Changing a minibinder against a DUF3168 protein, residue by residue

The target is a DUF3168 domain-containing protein from Desulfuromonas thiophila.

Target sequence: MNAFFNALHALFATEPHNAFYSAIGGRFSYGEALPQGATPYAVFFGVTSLPTDTFSEELDDFSFQVNVYGSGTYQEVAVILSHCRALFDGAVLTVNGYDIMITREMQTPPWRDGDLWAAAIEFSTIIQET

Starting binder sequence: SAAELAERVLTMFEFFLWMIRKYLPGRRDFADELQRIYRDNSGMDAAANLLRFAYRIRGHFAEPQRRLFSTVVESLADYHGVDLNQ

A model of the two together, with the target as the first chain:
């Protein structure tokens, strides 16, 4: 999984910068927000199955989620999420001799998280041997 | 605008339906009622009725999904001025 998330971030950071990168000022971090609180930003992480859900765990081995946060409007966060979708939905990452195709699974409407608007998008993966 | 409201209503409907189907697959009655509400209402009536229904069923989700689902419902109700106790 570390190799996949490294490849994911490399796609995000590839120059010339995409609209998702530009909208969040490059503030795309694994697991947790950077400690300064600048907005907008996004975090990404693997989807962890509950202990009693072996089927979901097997299906979600390569699923991940991106949360976006903004201090502006509801619409700002919705637009950022659409940029995230445009970057990753249908993208193919080559990792350790496999092609990994990313597919949008679900996205949320924005919600309030303290003083921030938040929204989330979940992606699943399809792995093919190269 | 009316187009923006319709898009917001569609987004919440799709999210609620996805949550029900994924985490409450034995509750086809919940999925069916959500679809009826979306089909039979428009504009703010659709938003209000979808949010009220989602609020009523929120307790059927286990954690951590219950917390996320409830937070989304409450945030949207507040944003749209919908009273969840009606």
């Amino acid at each position: 999984m570390n190799a996949f998330f490294n490849a994911l971030h490399a796609l995000f950071a590839t120059e010339p910068h995409n609209a998702f990168y530009s909208a969040i000022g490059g503030r795309f971090s694994y697991g947790e927000a950077l400690p300064q609180g600048a907005t907008p930003y996004a975090v990404f992480f693997g989807v962890t199955s509950l202990p009693t859900d072996t089927f979901s765990e097997e299906l979600d081995d390569f699923s991940f989620q991106v949360n976006v946060y903004g201090s502006g409007t509801y619409q700002e966060v919705a637009v950022i999420l659409s940029h995230c979708r445009a970057l990753f939905d249908g993208a193919v990452l080559t990792v350790n001799g496999y092609d990994i195709m990313i597919t949008r699974e679900m996205q949320t409407p924005p919600w309030r998280d303290g003083d921030l608007w938040a929204a989330a998008i979940e992606f699943s993966t399809i792995i093919q041997e190269t | 605008s009316a187009a923006e409201l319709a898009e917001r209503v569609l987004t919440m409907f799709e999210f609620f339906l996805w949550m029900i189907r994924k985490y409450l697959p034995g509750r086809r009655d919940f999925a069916d009622e959500l679809q009826r509400i979306y089909r039979d209402n428009s504009g703010m009536d659709a938003a209000a009725n979808l949010l009220r229904f989602a609020y009523r069923i929120r307790g059927h989700f286990a954690e951590p999904q219950r917390r996320l689902f409830s937070t989304v419902v409450e945030s949207l109700a507040d944003y749209h001025g919908v009273d969840l106790n009606q």

All structures and binding changes described here are a computational model's predictions, not experimental observations.

Q: In the binder's first helix, F15 lies against M106, T108 and P109 of the target. What does F15N do?

A: It is expected to reduce affinity sharply, so the starting design remains the incumbent, the best so far. The model finds no reliable placement for the variant. A small polar amide probably cannot replace a phenyl ring on this largely nonpolar patch.

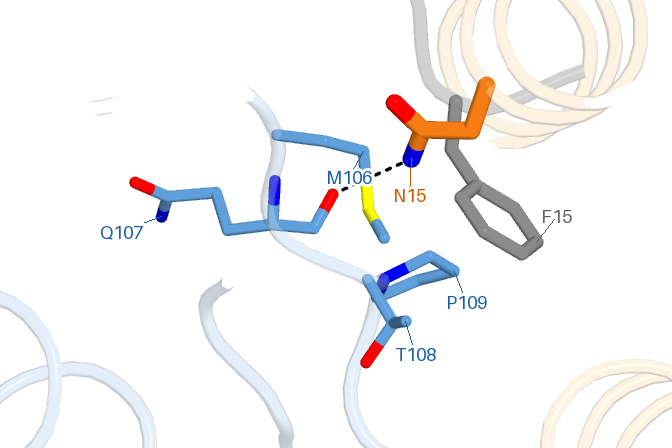
F15N, with the old side chain in gray, the new one in orange, and target M106, Q107, T108 and P109 in blue. Here and below, any dashes link polar atoms that lie close in one sampled model; only those that persist from model to model count as bonds in the text.

Q: F15I puts a branched hydrocarbon where the ring meets target M106, T108 and P109. How does it fare?

A: The variant underperforms in silico and is dropped. I15 touches target T108 and P109 but misses M106. The binder shifts, bringing its R8, T11 and F16 against target W117, Y74 and P109 respectively, while its Y79 leaves target Y74. Hydrophobicity alone seems insufficient without the ring's reach.

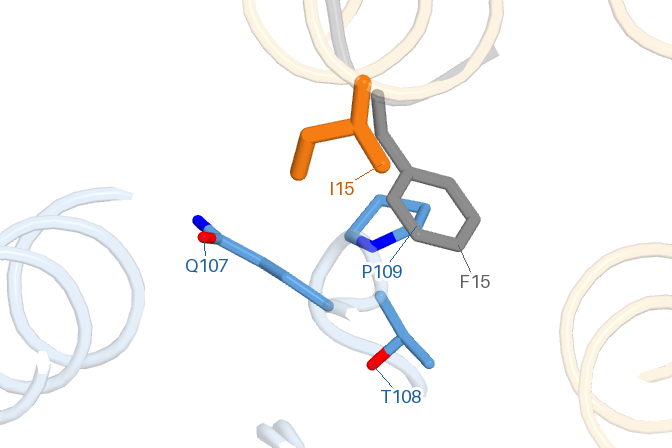
F15I near target Q107, T108 and P109, with the old binder laid onto the new pose.

Q: One helical turn away, binder T11 rests on target P109. What follows from T11K?

A: This change is expected to reduce affinity, and threonine stays. The lysine only grazes P109, and the binder moves on the target. A long, charged side chain likely fits against the proline ring less well than compact threonine does.

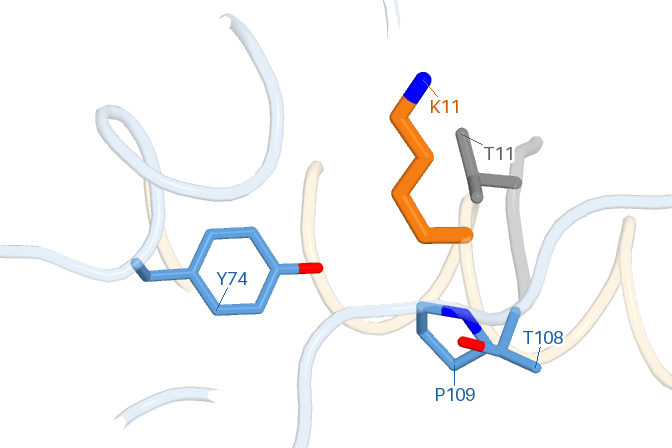
T11K beside target Y74, T108 and P109.

Q: What if T11R replaces that same threonine on target P109 with arginine?

A: It underperforms by a wide margin in silico, leaving the incumbent in place. No dependable complex emerges, so there are no new contacts to interpret. Together with the lysine result, this suggests that position 11 has little tolerance for length, positive charge or both.

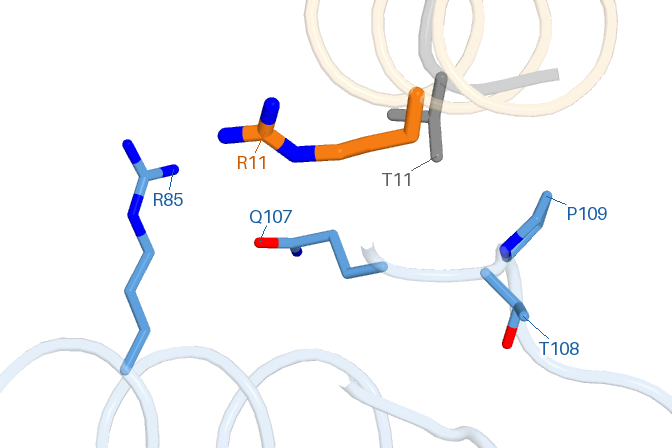
T11R with target R85, Q107, T108 and P109.

Q: P64, in the binder's fourth helix, has no consistent contact with the target. Does P64V make a difference?

A: Predicted affinity is essentially unchanged, and the change is not kept. Valine also fails to engage the target. Replacing a proline can alter a helix, but any such effect appears unimportant to this interface.

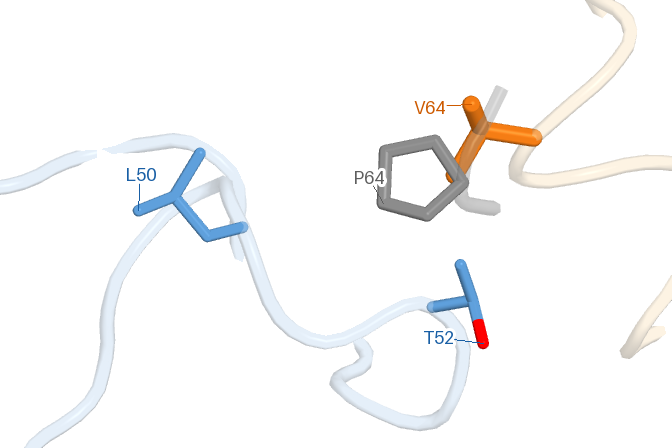
P64V, shown with target L50 and T52.

Q: Binder L68, farther along the fourth helix, also lacks a steady partner on the target. What comes of L68F?

A: The variant outperforms the starting design in silico and becomes the incumbent. F68 settles against target T108 and W111. The larger, flat ring probably spans a gap that leucine leaves open, burying more surface and giving the tryptophan an aromatic neighbor.

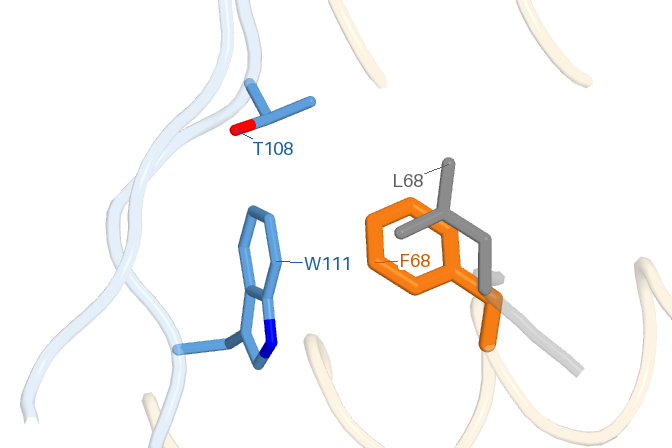
L68F with target T108 and W111.

Q: With F68 in place, how does F15Q do, substituting glutamine for the ring on target M106, T108 and P109?

A: A large reduction in affinity is expected, so F15 is retained. The model cannot settle on how this variant binds. Glutamine is longer than asparagine but similarly polar, which points again to a need for broad nonpolar surface here.

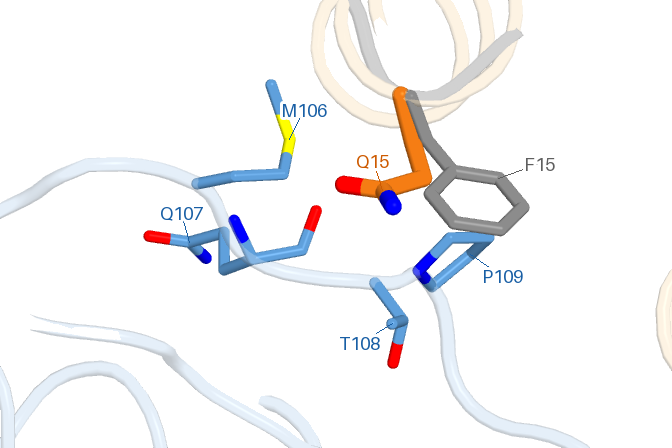
F15Q near target M106, Q107, T108 and P109, with the variant laid onto the earlier design's pose.

Q: W18, in the binder's first helix, leans on target M106. What is the effect of W18R?

A: In silico it greatly underperforms the incumbent and is discarded. No trustworthy bound arrangement is predicted. Methionine's nonpolar, sulfur-containing side chain pairs well with aromatic rings, and a charged arginine is presumably a poor substitute.

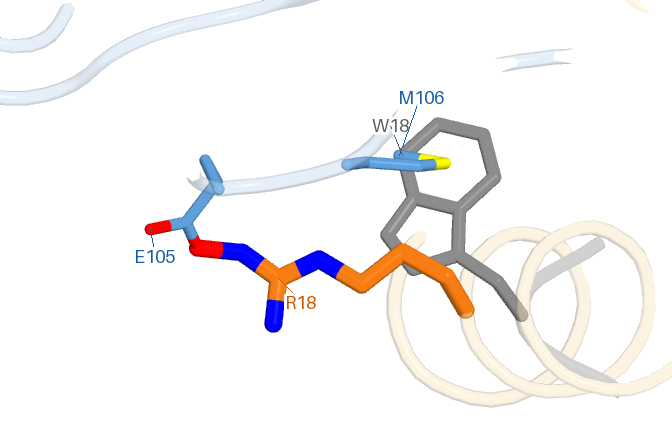
W18R beside target E105 and M106.

Q: Binder R8, early in the first helix, touches target Y74 and hydrogen-bonds to target Q75 in the incumbent. How does R8Q compare?

A: It is expected to enhance affinity and joins L68F in the new incumbent. Q8 still lies against Y74, though this prediction shows no hydrogen bond to Q75, and binder T71 regains a contact with target W111. The contacts do not clearly explain the gain. A shorter, uncharged side chain may simply sit more easily beside the target's helix.

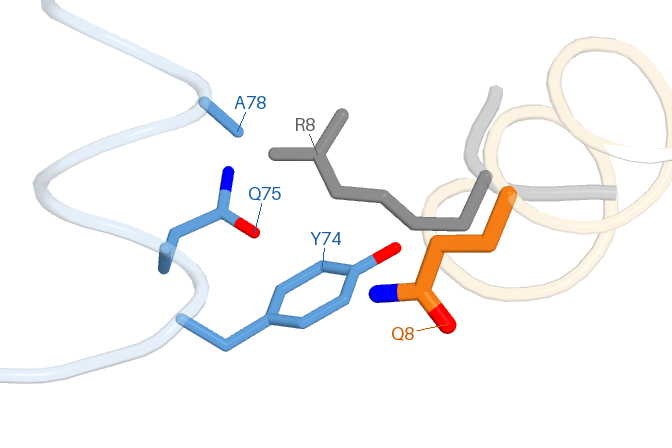
R8Q with target Y74, Q75 and A78.

Q: In the fourth helix, binder L76 sits against target Y74 and P109. What happens when L76N makes it polar?

A: This variant outperforms the incumbent in silico, so L76N is carried forward with R8Q and L68F. N76 preserves the contacts with Y74 and P109 and adds hydrogen bonds to target Y74 and the backbone of target P110. Elsewhere, binder E4 meets target Q75 and binder M12 meets P109. Asparagine is close to leucine in shape, so it likely fills the same space while satisfying polar groups that leucine cannot.

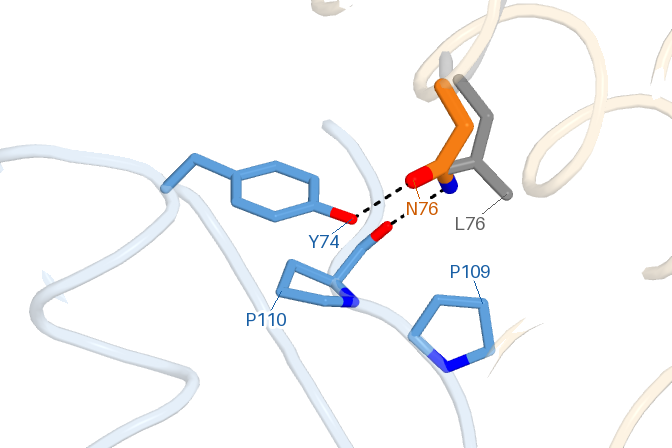
L76N among target Y74, P109 and P110.

Q: W18Y exchanges the binder's tryptophan on target M106 for tyrosine. Where does that leave the design?

A: It is about level with the incumbent in silico, and W18 stays. Y18 also rests on M106, suggesting that a smaller aromatic ring covers the methionine adequately.

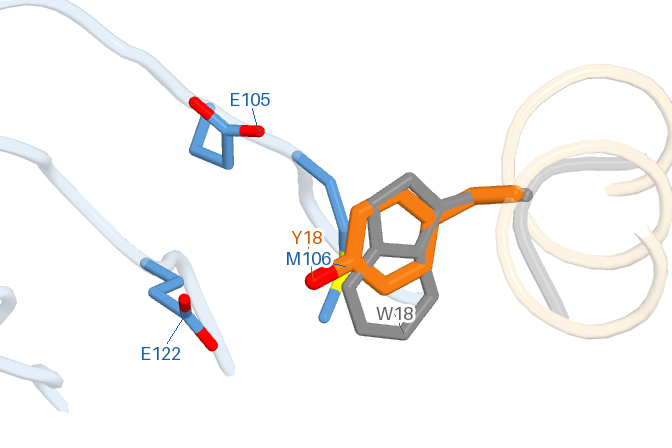
W18Y with target E105, M106 and E122.

Q: In the current incumbent, binder Q8 touches target Y74 and does hydrogen-bond to target Q75. What does the negative charge of Q8E bring?

A: Little change in affinity is expected, and the incumbent stands. E8 keeps the Y74 contact without the hydrogen bond. Binder E4 parts from target Q75, and binder N76 from target P109. These losses seem to cost little, and negative charge appears acceptable here.

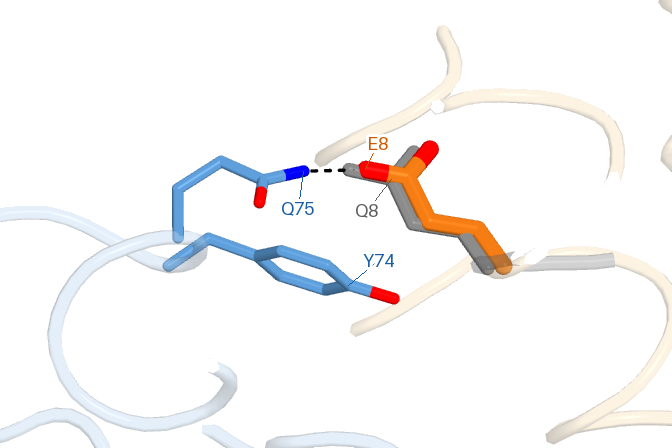
Q8E beside target Y74 and Q75.

Q: Binder S75, in the fourth helix, contacts target W111 and R112 and hydrogen-bonds to the R112 backbone. How does S75Q perform?

A: It roughly matches the incumbent in silico and is not adopted. Glutamine maintains the backbone bond and the R112 contact but leaves W111. Binder T71 and V72 also lose W111, and binder N76 loses target P109. The contacts do not explain why these losses carry no clear penalty.

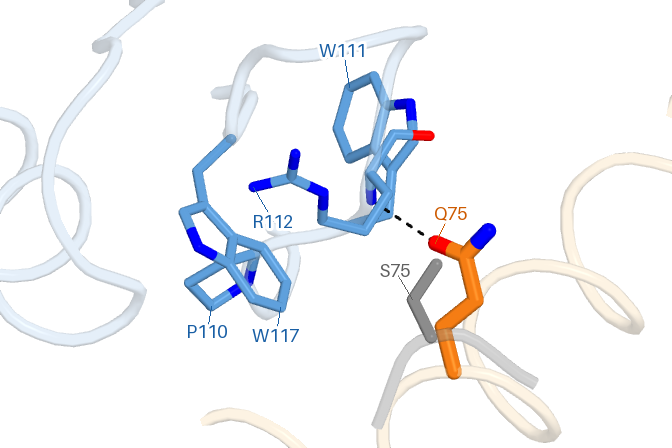
S75Q with target P110, W111, R112 and W117.

Q: Near the start of the first helix, binder E4 lies against target Q75. What results from trimming it with E4A?

A: Affinity is expected to stay about the same, and E4 remains. Alanine only brushes Q75, and binder N76 again loses target P109. The glutamate's contact is probably peripheral.

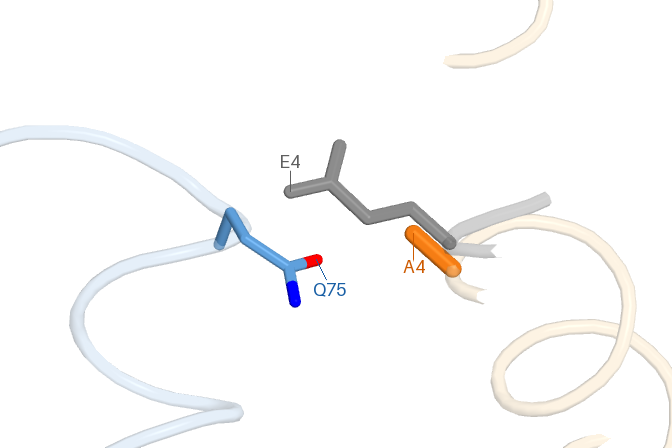
E4A beside target Q75.

Q: S75I removes the hydroxyl from the binder serine that touches target W111 and R112 and bonds to the R112 backbone. What is the outcome?

A: The computed result is a near tie, so the incumbent holds. I75 lacks the hydrogen bond but contacts target W111, R112 and W117. Binder T71 and V72 come away from W111, and binder N76 from target P109. Added nonpolar contact may offset what is lost.

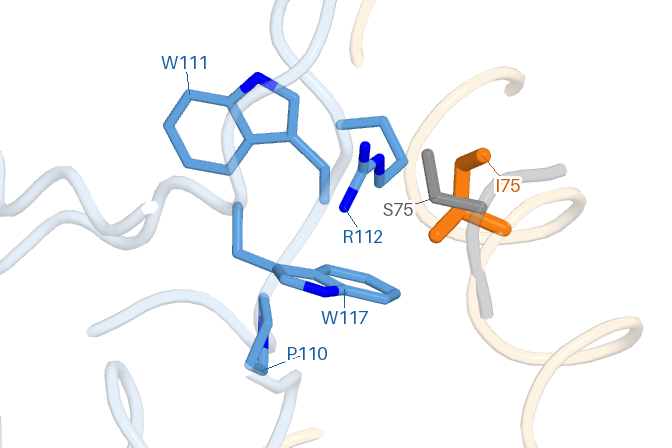
S75I with target P110, W111, R112 and W117.

Q: Q8N shortens the binder amide that meets target Y74 and bonds to target Q75. Does the length matter?

A: Predicted affinity hardly moves, and Q8 is kept. N8 touches Y74 but makes no bond to Q75. Binder H80 gains a contact with Y74, while binder N76 loses target P109. As with glutamate, the hydrogen bond looks dispensable.

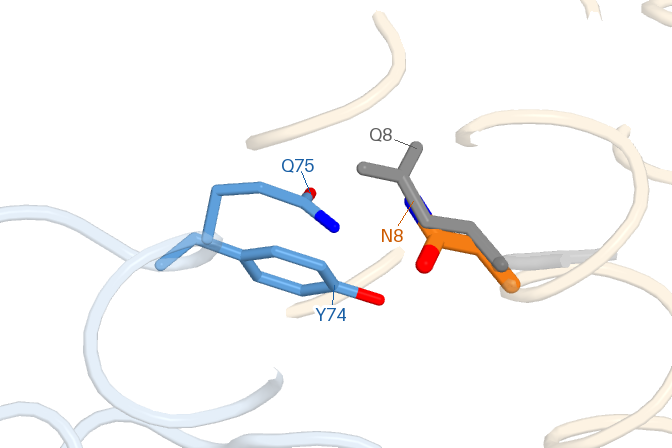
Q8N near target Y74 and Q75.

Q: E14, in the binder's first helix, forms a salt bridge with target R104. What happens when E14R reverses its charge?

A: The variant performs much like the incumbent in silico and is set aside. R14 puts a positive charge near the positive R104, and binder N76 loses target P109. The site may be exposed enough for water to screen the charges, making both attraction and repulsion weak.

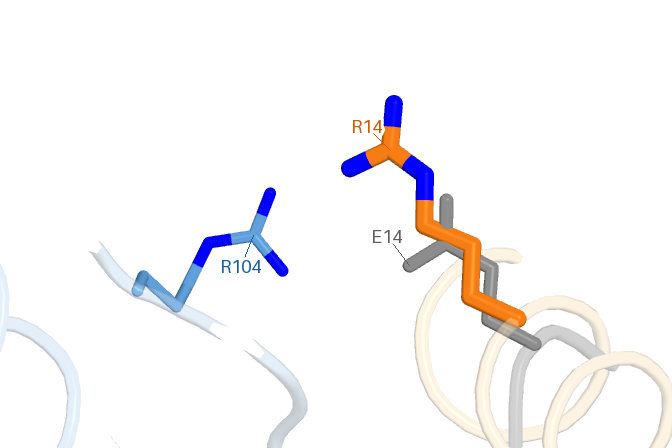
E14R beside target R104.

Q: How does the binder respond to W18F, which offers target M106 a plain phenyl ring in place of tryptophan?

A: No appreciable change in affinity is expected, and the incumbent stays. F18 maintains the M106 contact, although binder N76 slips off target P109. With three aromatic residues behaving alike and arginine faring far worse, the ring's nonpolar face is probably what counts.

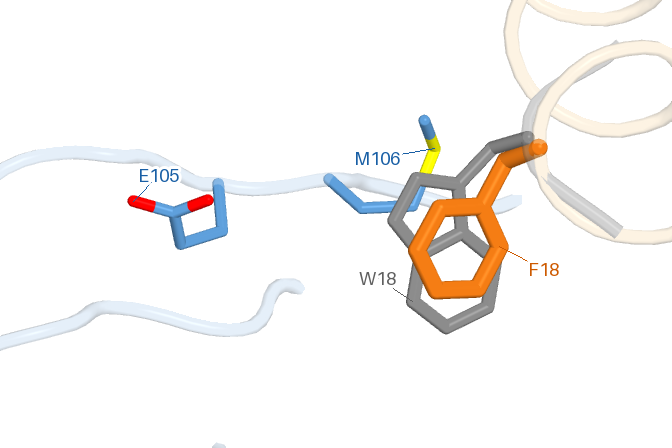
W18F with target E105 and M106.

Q: Q8T puts a small, branched residue where the binder's glutamine touches target Y74 and bonds to target Q75. What does it do?

A: It comes out about even in silico and is not taken up. T8 contacts Y74 without bonding to Q75. Since glutamine, glutamate, asparagine and threonine perform similarly, the earlier gain from R8Q likely owes more to removing arginine than to adding glutamine.

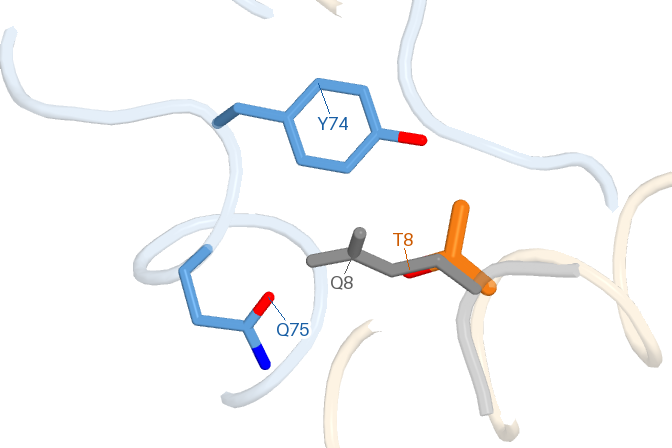
Q8T beside target Y74 and Q75.

The best design overall carries R8Q, L68F and L76N. It far outperforms the starting binder in silico, and its interface is predicted with confidence.

Final binder sequence: SAAELAEQVLTMFEFFLWMIRKYLPGRRDFADELQRIYRDNSGMDAAANLLRFAYRIRGHFAEPQRRFFSTVVESNADYHGVDLNQ

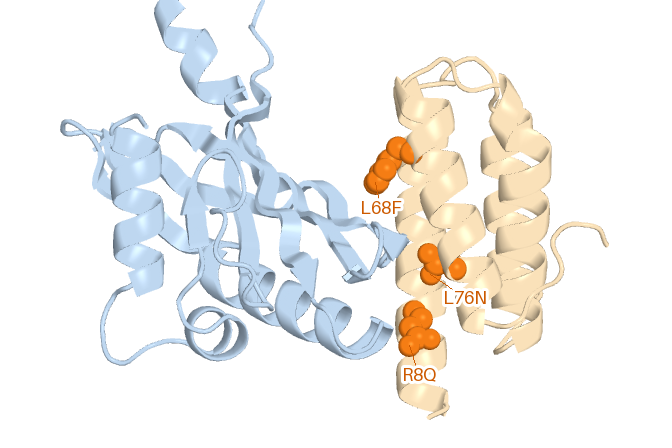
The final complex, with the target in pale blue, the binder in pale orange, and side chains that differ from the start as orange spheres.

The predictions favor a binder whose first and fourth helices cover the target's stretch from M106 to R112, along with target Y74. On the first helix, they favor phenylalanine at position 15, spanning target M106, T108 and P109, an aromatic ring at 18 against M106, and compact threonine at 11 against P109. Binder position 8, beside target Y74, accepts several neutral polar or acidic side chains.

On the fourth helix, they favor phenylalanine at 68 to reach target T108 and W111, and asparagine at 76 to hydrogen-bond with target Y74 and the P110 backbone. Binder T71, V72 and Y79 add contacts around the target's aromatic residues, though no variant tests their importance. Binder positions 4, 14, 64 and 75 tolerate the changes tried, even where a salt bridge or hydrogen bond disappears.

The predictions argue against polar amides at binder position 15 and, less strongly, isoleucine there. They also disfavor long, positively charged side chains at three sites on the binder's first helix: arginine at 8 or 18, and either lysine or arginine at 11.